# Design review of a minibinder against TssJ

The target was TssJ, a lipoprotein of the type VI secretion system, from an unclassified Commensalibacter. Its binding site spanned strands, loops and a helical stretch, with both hydrophobic and charged side chains on offer.

Target sequence: MSINNRKLLGISICLLVLSGCGSSKKDVQQASVNEPEKAHHIKELYLQFNTDKNLNPDQDNQPLSVMVRIYQIKDNQAFLQTNYKDLLKEKNDVVKQNTLSRYDIILKPNEKILLHRSLEKETIYIVIVAFFRKPDLEKNNWKAIIRRDYLIKKKPRIVDVNANNLSVKPTKKELKDQKKK

Starting binder, 72 residues: DDEDEDDKDLLRLLAFNMRQQFGDNSEIRGVLAEAERKGLTPRAFIKRLRKAVKGNPTIFRRVSDLLELFED

Predicted structure:
């Protein structure tokens, strides 16, 4: 059942007459008028990665490139419970079963890169994982989760990638929603 | 099947890390080239890496530290 909301729509069907006396008759098309589902789902993902010049350093503090994996998922529970080694080795069956799409990119030190991907129809979350040489396994900031409903059409989410962590700059809406807590 | 794709992904990540951190080491370059030619499993790749650098304690330790992330 659809409707568009044009009242704008101008459905003048009740002119059929059965008017009514409170009879809600507008039977022809008015028996069930549903407002169309507002599905302004953002269909494209834009991520801008800004990497530090001291990215992913080696034992001699020389910056290294880092492989970053972007997952599209419907349910984030598997990623909340997953550890770094299991993702690194691809040994987490629950993660694999819940992944709609996966994309790998290599980020170099001191660069700014725009990534553009189509979102899968069922995607609810985007997860970004950086495979740092020495991740902070207590802070778990080697991964970040982005909700699809905070994306803004054609506006990239900013992902800062530092020595051993990532952070996603929150949107104004995210900041506002956090204040209501 | 799925395990073969998992092995390919893991090997790719292993090789990426070994190449960028130890790519100047000729023994490690040799193992990397062998893995590309023959399609080694991750386990075989790790075993050959350790063997290739066993005679150099400093390199062996650095390689072992990296490989620890991929082993339990």
């Amino acid at each position: 059942m659809s409707i568009n909301n044009r009242k704008l729509l101008g459905i003048s069907i009740c002119l059929l007459v059965l008017s009514g006396c409170g009879s809600s008759k507008k039977d022809v098309q008015q028996a069930s008028v549903n407002e169309p589902e507002k599905a302004h789902h953002i269909k494209e993902l834009y991520l801008q990665f800004n990497t530090d010049k001291n990215l992913n350093p080696d034992q001699d503090n020389q910056p290294l490139s880092v492989m970053v994996r972007i997952y599209q998922i419907k349910d984030n529970q598997a990623f909340l419970q997953t550890n770094y080694k299991d993702l690194l080795k691809e040994k987490n069956d629950v993660v694999k079963q819940n992944t709609l799409s996966r994309y790998d990119i290599i980020l170099k030190p001191n660069e700014k890169i725009l990534l553009h991907r189509s979102l899968e129809k069922e995607t609810i979350y985007i997860v970004i994982v950086a495979f740092f040489r020495k991740p902070d396994l207590e802070k778990n900031n080697w991964k970040a989760i982005i909700r699809r409903d905070y994306l803004i059409k054609k506006k990239p989410r900013i992902v800062d990638v530092n020595a051993n962590n990532l952070s996603v700059k929150p949107t104004k809406k995210e900041l506002k929603d956090q204040k209501k807590k | 099947d799925d395990e073969d794709e998992d092995d390919k992904d893991l090997l790719r990540l292993l090789a990426f890390n070994m190449r960028q951190q130890f790519g100047d080491n000729s023994e490690i370059r040799g193992v990397l080239a062998e893995a590309e030619r023959k399609g080694l499993t991750p386990r075989a790749f790790i075993k050959r890496l350790r063997k290739a650098v066993k005679g150099n304690p400093t390199i062996f330790r650095r390689v072992s530290d990296l490989l620890e992330l991929f082993e339990d």

All structures and binding outcomes here were computational estimates, and none was measured.

The starting binder met the target mainly through helices 1 and 4. On helix 1, Leu13 rested against target Met67, Leu88 and Phe131, while Phe16 lay across target Ser65, Val66, Met67 and Ile106. Toward one end of that helix, binder Asp6 and Asp9 formed salt bridges with target Lys96 and Arg102, respectively. Toward the other, binder Gln20 and Gln21 met the target loop around Leu64. Helix 4 and the tail reached target Gln59, Lys85, Leu88, Lys89 and Arg133.

Each step applied one or more mutations to the incumbent, the best design so far, and was judged against it. Mutations always refer to the binder.

## Helix 1 from end to end

Step 1 was Asp6Ser + Gln20Glu, which, according to the prediction, made the binder worse at holding the target. Asp6 had sat against the like-charged target Glu90 while pairing with Lys96. Serine removed that repulsion but reduced the salt bridge to a hydrogen bond. Glu20 kept glutamine's contacts with target Leu64 and Ser65 and added a hydrogen bond to Ser65, and binder Arg12 came to rest on target Asp104. Losing the salt bridge may have outweighed these additions, though neither mutation was tested alone. The starting design stayed.

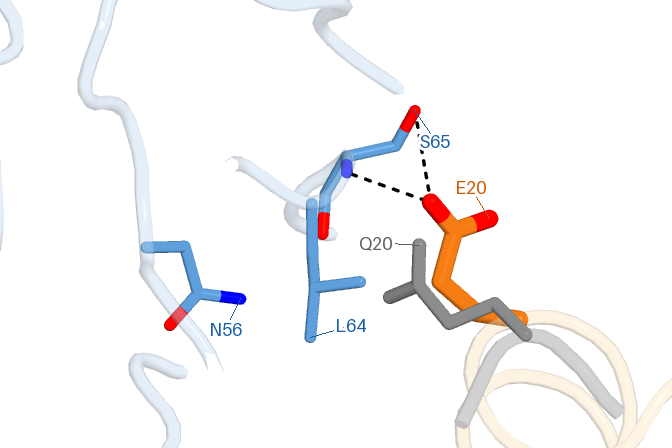
Gln20Glu beside target Asn56, Leu64 and Ser65, with the old side chain in gray, the new one in orange and target residues in blue. Each close-up shows one of several predicted models, with close polar atoms joined by dashes; the text follows the consensus of the predictions, so the two can differ.

Step 2 was Leu13Glu, and as long as it was included, the binder was expected to fall far short of the incumbent. Leucine had covered target Met67, Leu88 and Phe131, whereas the variant could not be placed reliably on the target. A carboxylate there would probably have had to shed its water with no polar partner in return. The mutation was dropped.

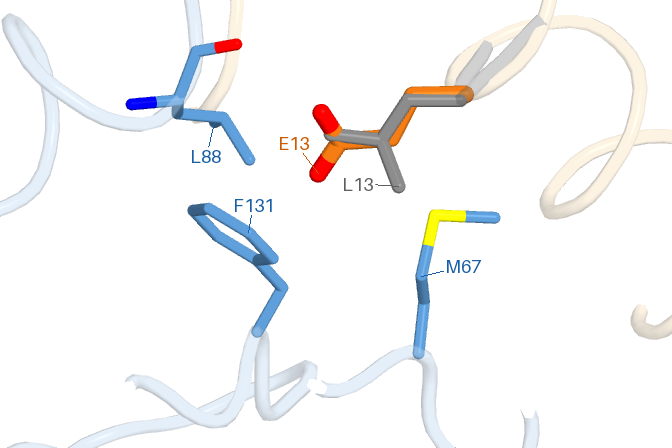
Leu13Glu laid onto the earlier design's pose, with target Met67, Leu88 and Phe131.

Step 3 was Asp6Ser + Arg12Lys + Gln20Glu, which I read as a loss for predicted binding. Arg12 had been near the like-charged target Arg102, while lysine lay against Met67 and formed a salt bridge with Asp104. Ser6 hydrogen-bonded to target Lys96 and the Glu90 backbone, and Glu20 preserved glutamine's contacts. These reasonable-looking interactions did not earn the variant a place. As in step 1, the salt bridge to Lys96 was gone, a possible shared cause.

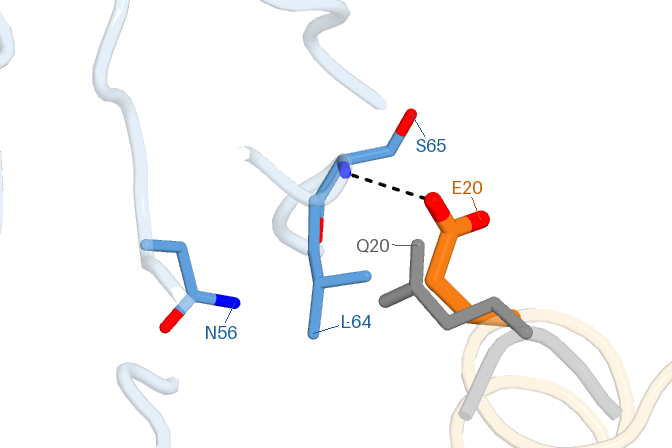
Gln20Glu in step 3, with target Asn56, Leu64 and Ser65.

Step 4, Gln20Glu + Asp65Glu, was predicted to make the binder much worse at holding the target. Gln20 had hydrogen-bonded to the backbone of target Ser65, and binder Asp65, on helix 4, had only grazed target Gln59. No dependable bound structure emerged for the variant, so contacts could not explain the size of the loss. Both mutations were set aside.

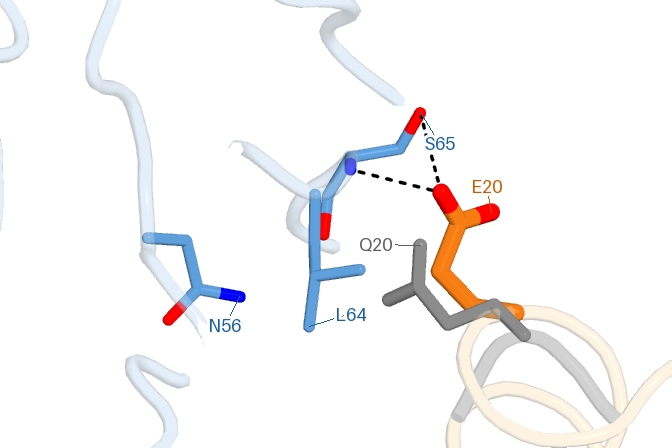
Gln20Glu in step 4, near target Asn56, Leu64 and Ser65.

Step 5 brought Asp2Pro + Gln20Glu + Ser64Asn, and with these included the binder was expected to underperform the incumbent by a wide margin. Neither binder Asp2 nor binder Ser64 had touched the target consistently, and the variant's placement was uncertain. Proline and asparagine can both unsettle a helix, but their effects could not be separated from that of Gln20Glu. None was retained.

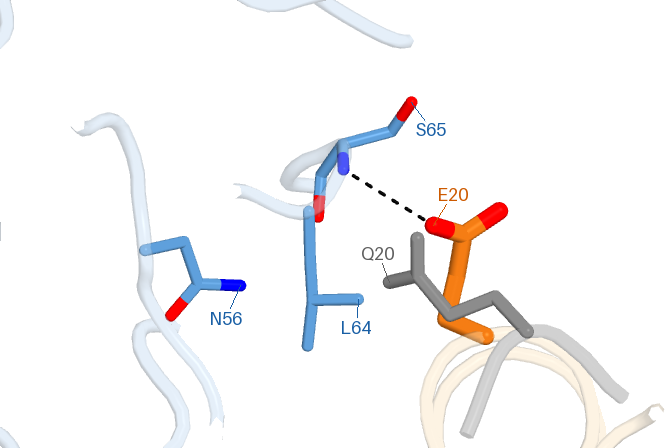
Gln20Glu in step 5, alongside target Asn56, Leu64 and Ser65.

Step 6 was Asp9Glu, in my reading a loss for computed binding. Aspartate had paired with target Arg102 while lying near Glu90. Glutamate kept the salt bridge, but pressed against Glu90 and also approached target Asp104. The longer acid probably met more repulsion in this patch of mixed charge. A new hydrogen bond from binder Gln21 to target Arg133 did not make up the difference, and Asp9 stayed.

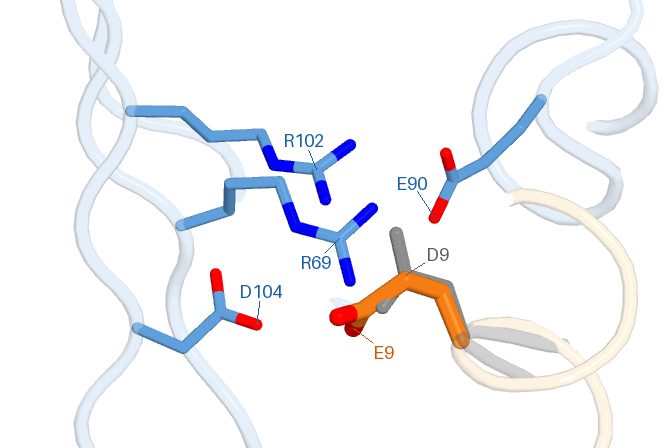
Asp9Glu among target Arg69, Glu90, Arg102 and Asp104.

## The hydrophobic centre

Step 7 was Leu10Phe + Leu13Asn + Glu68Val, which by the prediction left the binder far less able to hold the target. Leu10 had leaned on target Lys89, Leu13 had covered the hydrophobic patch, and the Glu68 backbone had hydrogen-bonded to target Lys85. The variant had no trustworthy docked position and was discarded. A polar residue at position 13 was a natural suspect after step 2, although the other mutations may have contributed.

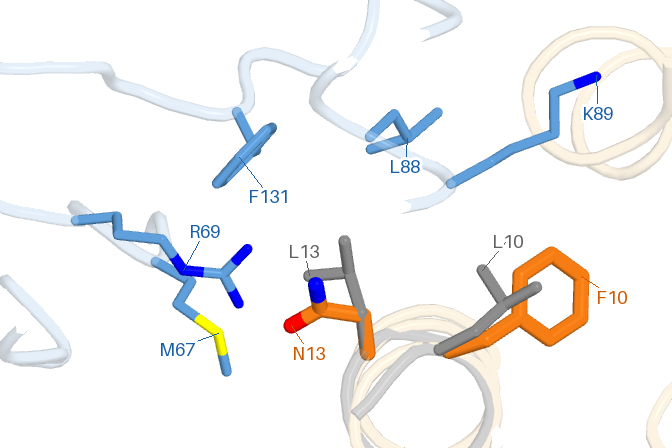
Leu13Asn and Leu10Phe laid onto the earlier design's pose, with target Met67, Arg69, Leu88, Lys89 and Phe131.

Step 8 was Leu13Phe, and a binder carrying it was expected to underperform the incumbent. The ring reached the same target residues as leucine, Met67, Leu88 and Phe131, but binder Phe16 lost its contact with target Val66. The extra bulk may have shifted this neighbour, one helical turn away. The loss was smaller than with glutamate, suggesting that hydrophobicity mattered and that shape did too. The starting design remained the incumbent.

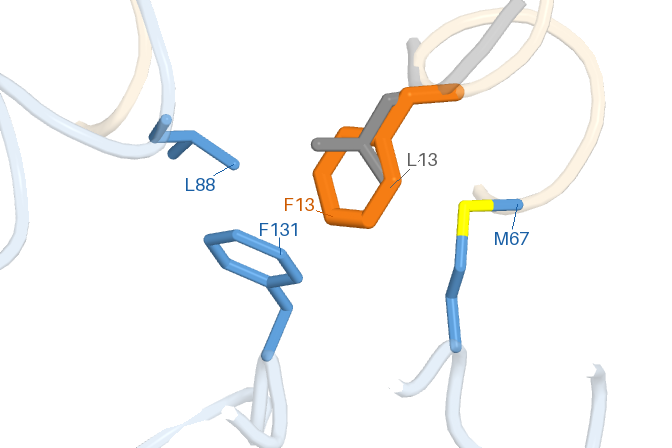
Leu13Phe against target Met67, Leu88 and Phe131.

## The charged rim and the binder's tail

Step 9 was Asp9Ser + Asp65Glu, which I took as a gain for predicted binding. Ser9 gave up the salt bridge to target Arg102 and instead hydrogen-bonded to Arg69, Glu90 and Arg102, while also resting against Glu90. A small neutral hydroxyl can both donate and accept hydrogen bonds, which plausibly suited a patch bearing both charges. Binder Glu65 made a hydrogen bond to target Gln59, which the shorter aspartate had scarcely reached. Neither mutation could be credited alone, and both passed into the new incumbent.

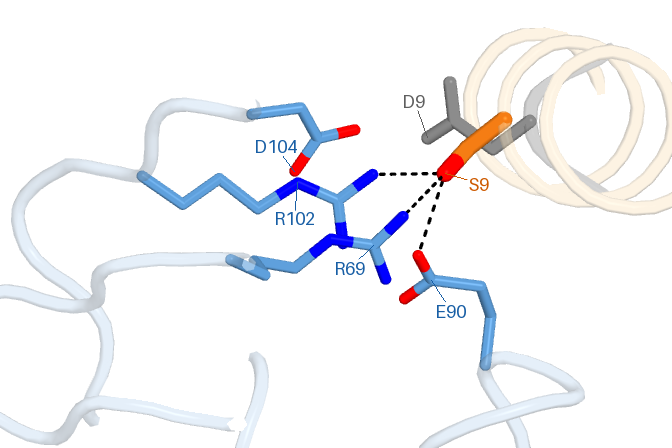
Asp9Ser among target Arg69, Glu90, Arg102 and Asp104.

Step 10 was Glu71Asp, which according to the prediction left the binder about as good at holding the target. In the incumbent, this tail residue hydrogen-bonded to target Lys89 through its own backbone, and aspartate did the same, so side-chain length probably mattered little. Binder Ser9 lost its close packing against target Glu90 without evident cost. Glu71 was kept.

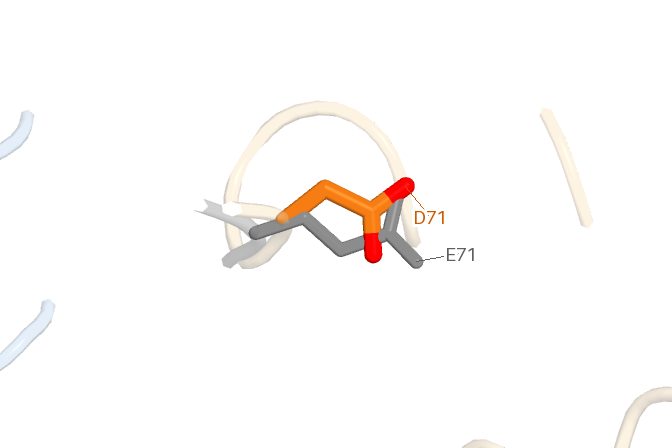
Glu71Asp, with no target residue near enough to be drawn.

Step 11 was Arg12Lys, and with it in place the binder was expected to track the incumbent closely. By now Arg12 formed a salt bridge with target Asp104, though it lay near the like-charged Arg69. Lysine kept the bridge, avoided that neighbour and touched target Met67. Either positive side chain apparently served, and arginine stayed.

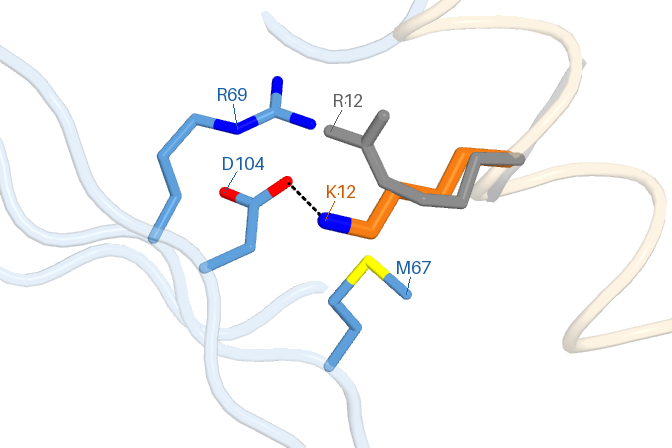
Arg12Lys with target Met67, Arg69 and Asp104.

## The packing face of helix 1

Step 12 was Leu13Val + Gln21Ala, to my eye a large loss for modelled binding. Both mutations shortened contacting side chains: Leu13 on the hydrophobic patch and Gln21 on target Leu64. Valine may have been too short to span target Met67, Leu88 and Phe131, but the variant gave no reliable bound arrangement and the two effects could not be separated. The pair was rejected.

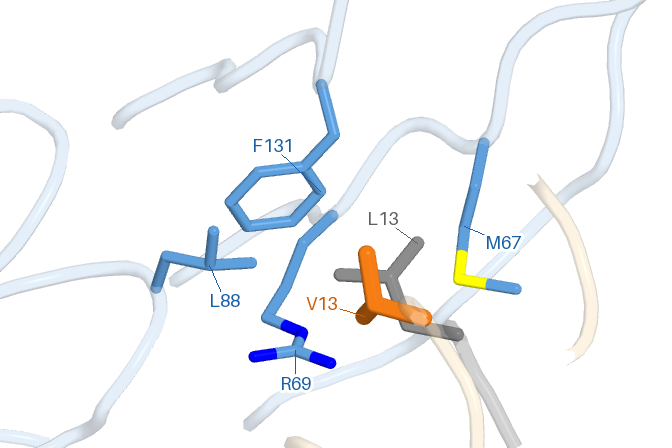
Leu13Val with target Met67, Arg69, Leu88 and Phe131.

Step 13, Gln21Glu + Arg62Met, was predicted to weaken the binder's hold greatly. In the incumbent, Gln21 touched target Leu64, while Arg62 lay against target Gln59 and formed a salt bridge with Asp60. Methionine could not supply that charge pair, and an added acid may have been unwelcome near the same acidic loop. With no credible structure of the complex, this remained an inference. The incumbent stood.

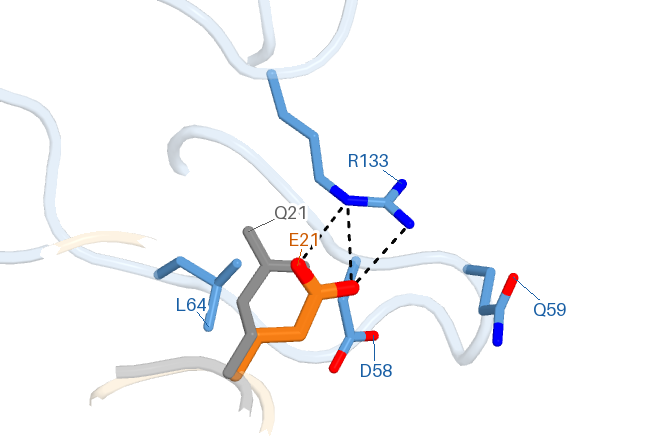
Gln21Glu with target Asp58, Gln59, Leu64 and Arg133.

Step 14 was Leu10Val, and as long as it was included, the binder was expected to outbind the incumbent by a wide margin. Leucine had rested on target Lys89, whereas valine met both Lys89 and Glu90. The compact branched side chain may have let helix 1 settle more snugly, although so modest a change in contacts did not fully explain so large a gain. The effect belonged to this mutation alone, and Val10 joined Ser9 and Glu65 in the incumbent.

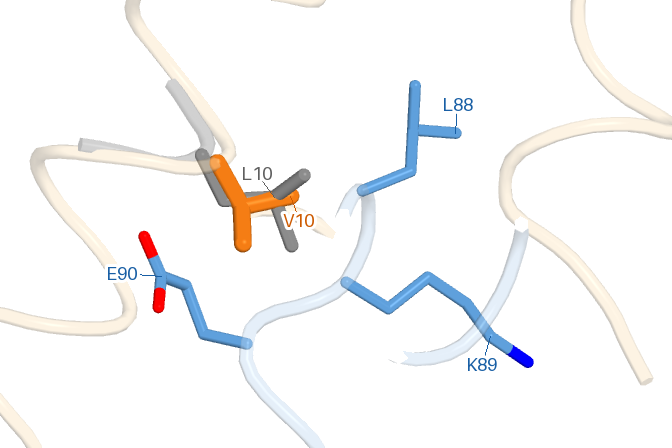
Leu10Val beside target Leu88, Lys89 and Glu90.

## Helix 4 and the target loops

Step 15 was Leu69Met, which I saw as a non-event for predicted binding. Leucine had only brushed target Lys85, Leu88, Lys89 and Arg133, while methionine settled against Tyr84 and Leu88. The cost of ordering a more flexible side chain may have offset the firmer contact. Leu69 was retained.

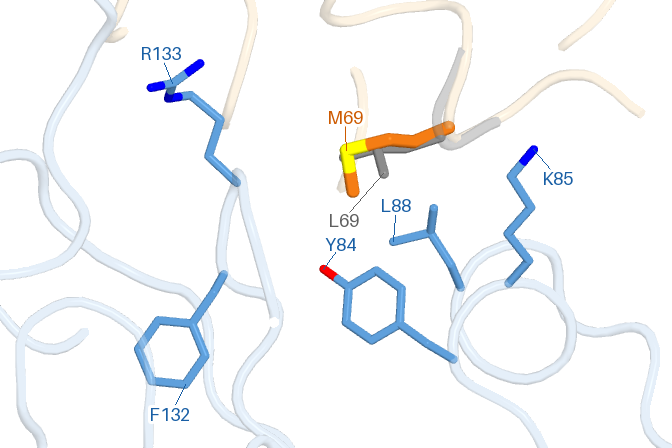
Leu69Met with target Tyr84, Lys85, Leu88, Phe132 and Arg133.

Step 16 was Gln20Glu + Lys51Glu + Leu66Gln, which, according to the prediction, made the binder better at holding the target. Binder Leu66 had made no lasting contact, but glutamine's amide hydrogen-bonded to the backbone of target Arg133. Glu20 kept the packing and backbone hydrogen bond at target Ser65 while losing Leu64. Position 51, on helix 3, had no consistent target contact before or after. The Gln66 bond was a plausible source of the gain, though no variant isolated it. All three mutations were carried forward.

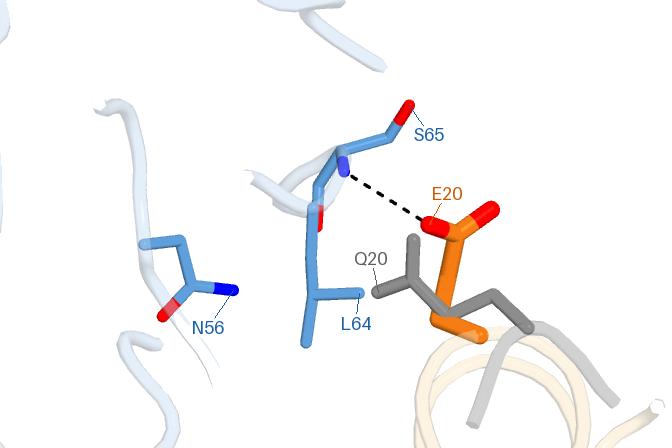
Gln20Glu in step 16, with target Asn56, Leu64 and Ser65.

## The interface as a whole

The best design was the product of step 16, carrying Asp9Ser + Leu10Val + Gln20Glu + Lys51Glu + Asp65Glu + Leu66Gln. It was predicted to bind far better than the start, and its interface was modelled with confidence.

Final sequence: DDEDEDDKSVLRLLAFNMREQFGDNSEIRGVLAEAERKGLTPRAFIKRLREAVKGNPTIFRRVSEQLELFED

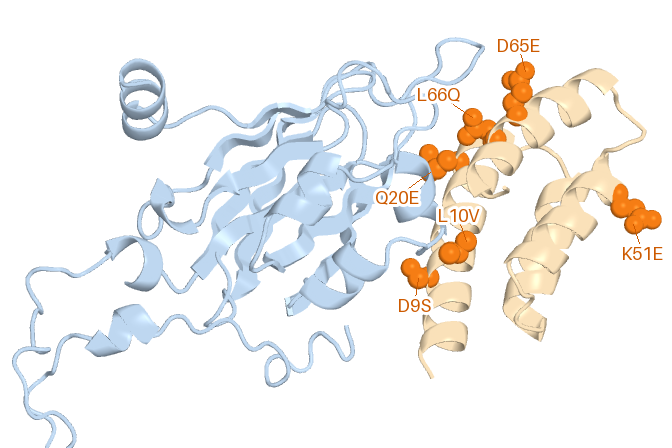
The whole final complex, with the target in pale blue, the binder in pale orange and side chains that differ from the start as orange spheres.

The predictions favored a hydrophobic centre on helix 1, with binder Leu13 on target Met67, Leu88 and Phe131, and binder Phe16 on the adjoining strands. Beside it they favored compact valine at position 10 and, in combination with Glu65, small neutral serine at position 9. Either arginine or lysine at position 12 could pair with target Asp104. Asp6 appeared worth keeping for its bridge to target Lys96, although it was never changed alone.

On helix 4, the favored design offered polar side chains to the target's loops: Arg62 to Asp60, Glu65 to Gln59 and Gln66 to the Arg133 backbone. Binder Leu69 and Phe70 covered target Leu88, and positions 69 and 71 tolerated conservative changes. Glu20 appeared in both losing and winning combinations, so its own value stayed unresolved.

The predictions argued most consistently against replacing Leu13, since every variant with a charged, polar, smaller or bulkier residue there fared worse. They also disfavored a longer acid at position 9 and both combinations that replaced Gln21, one of which also removed the positive charge at position 62.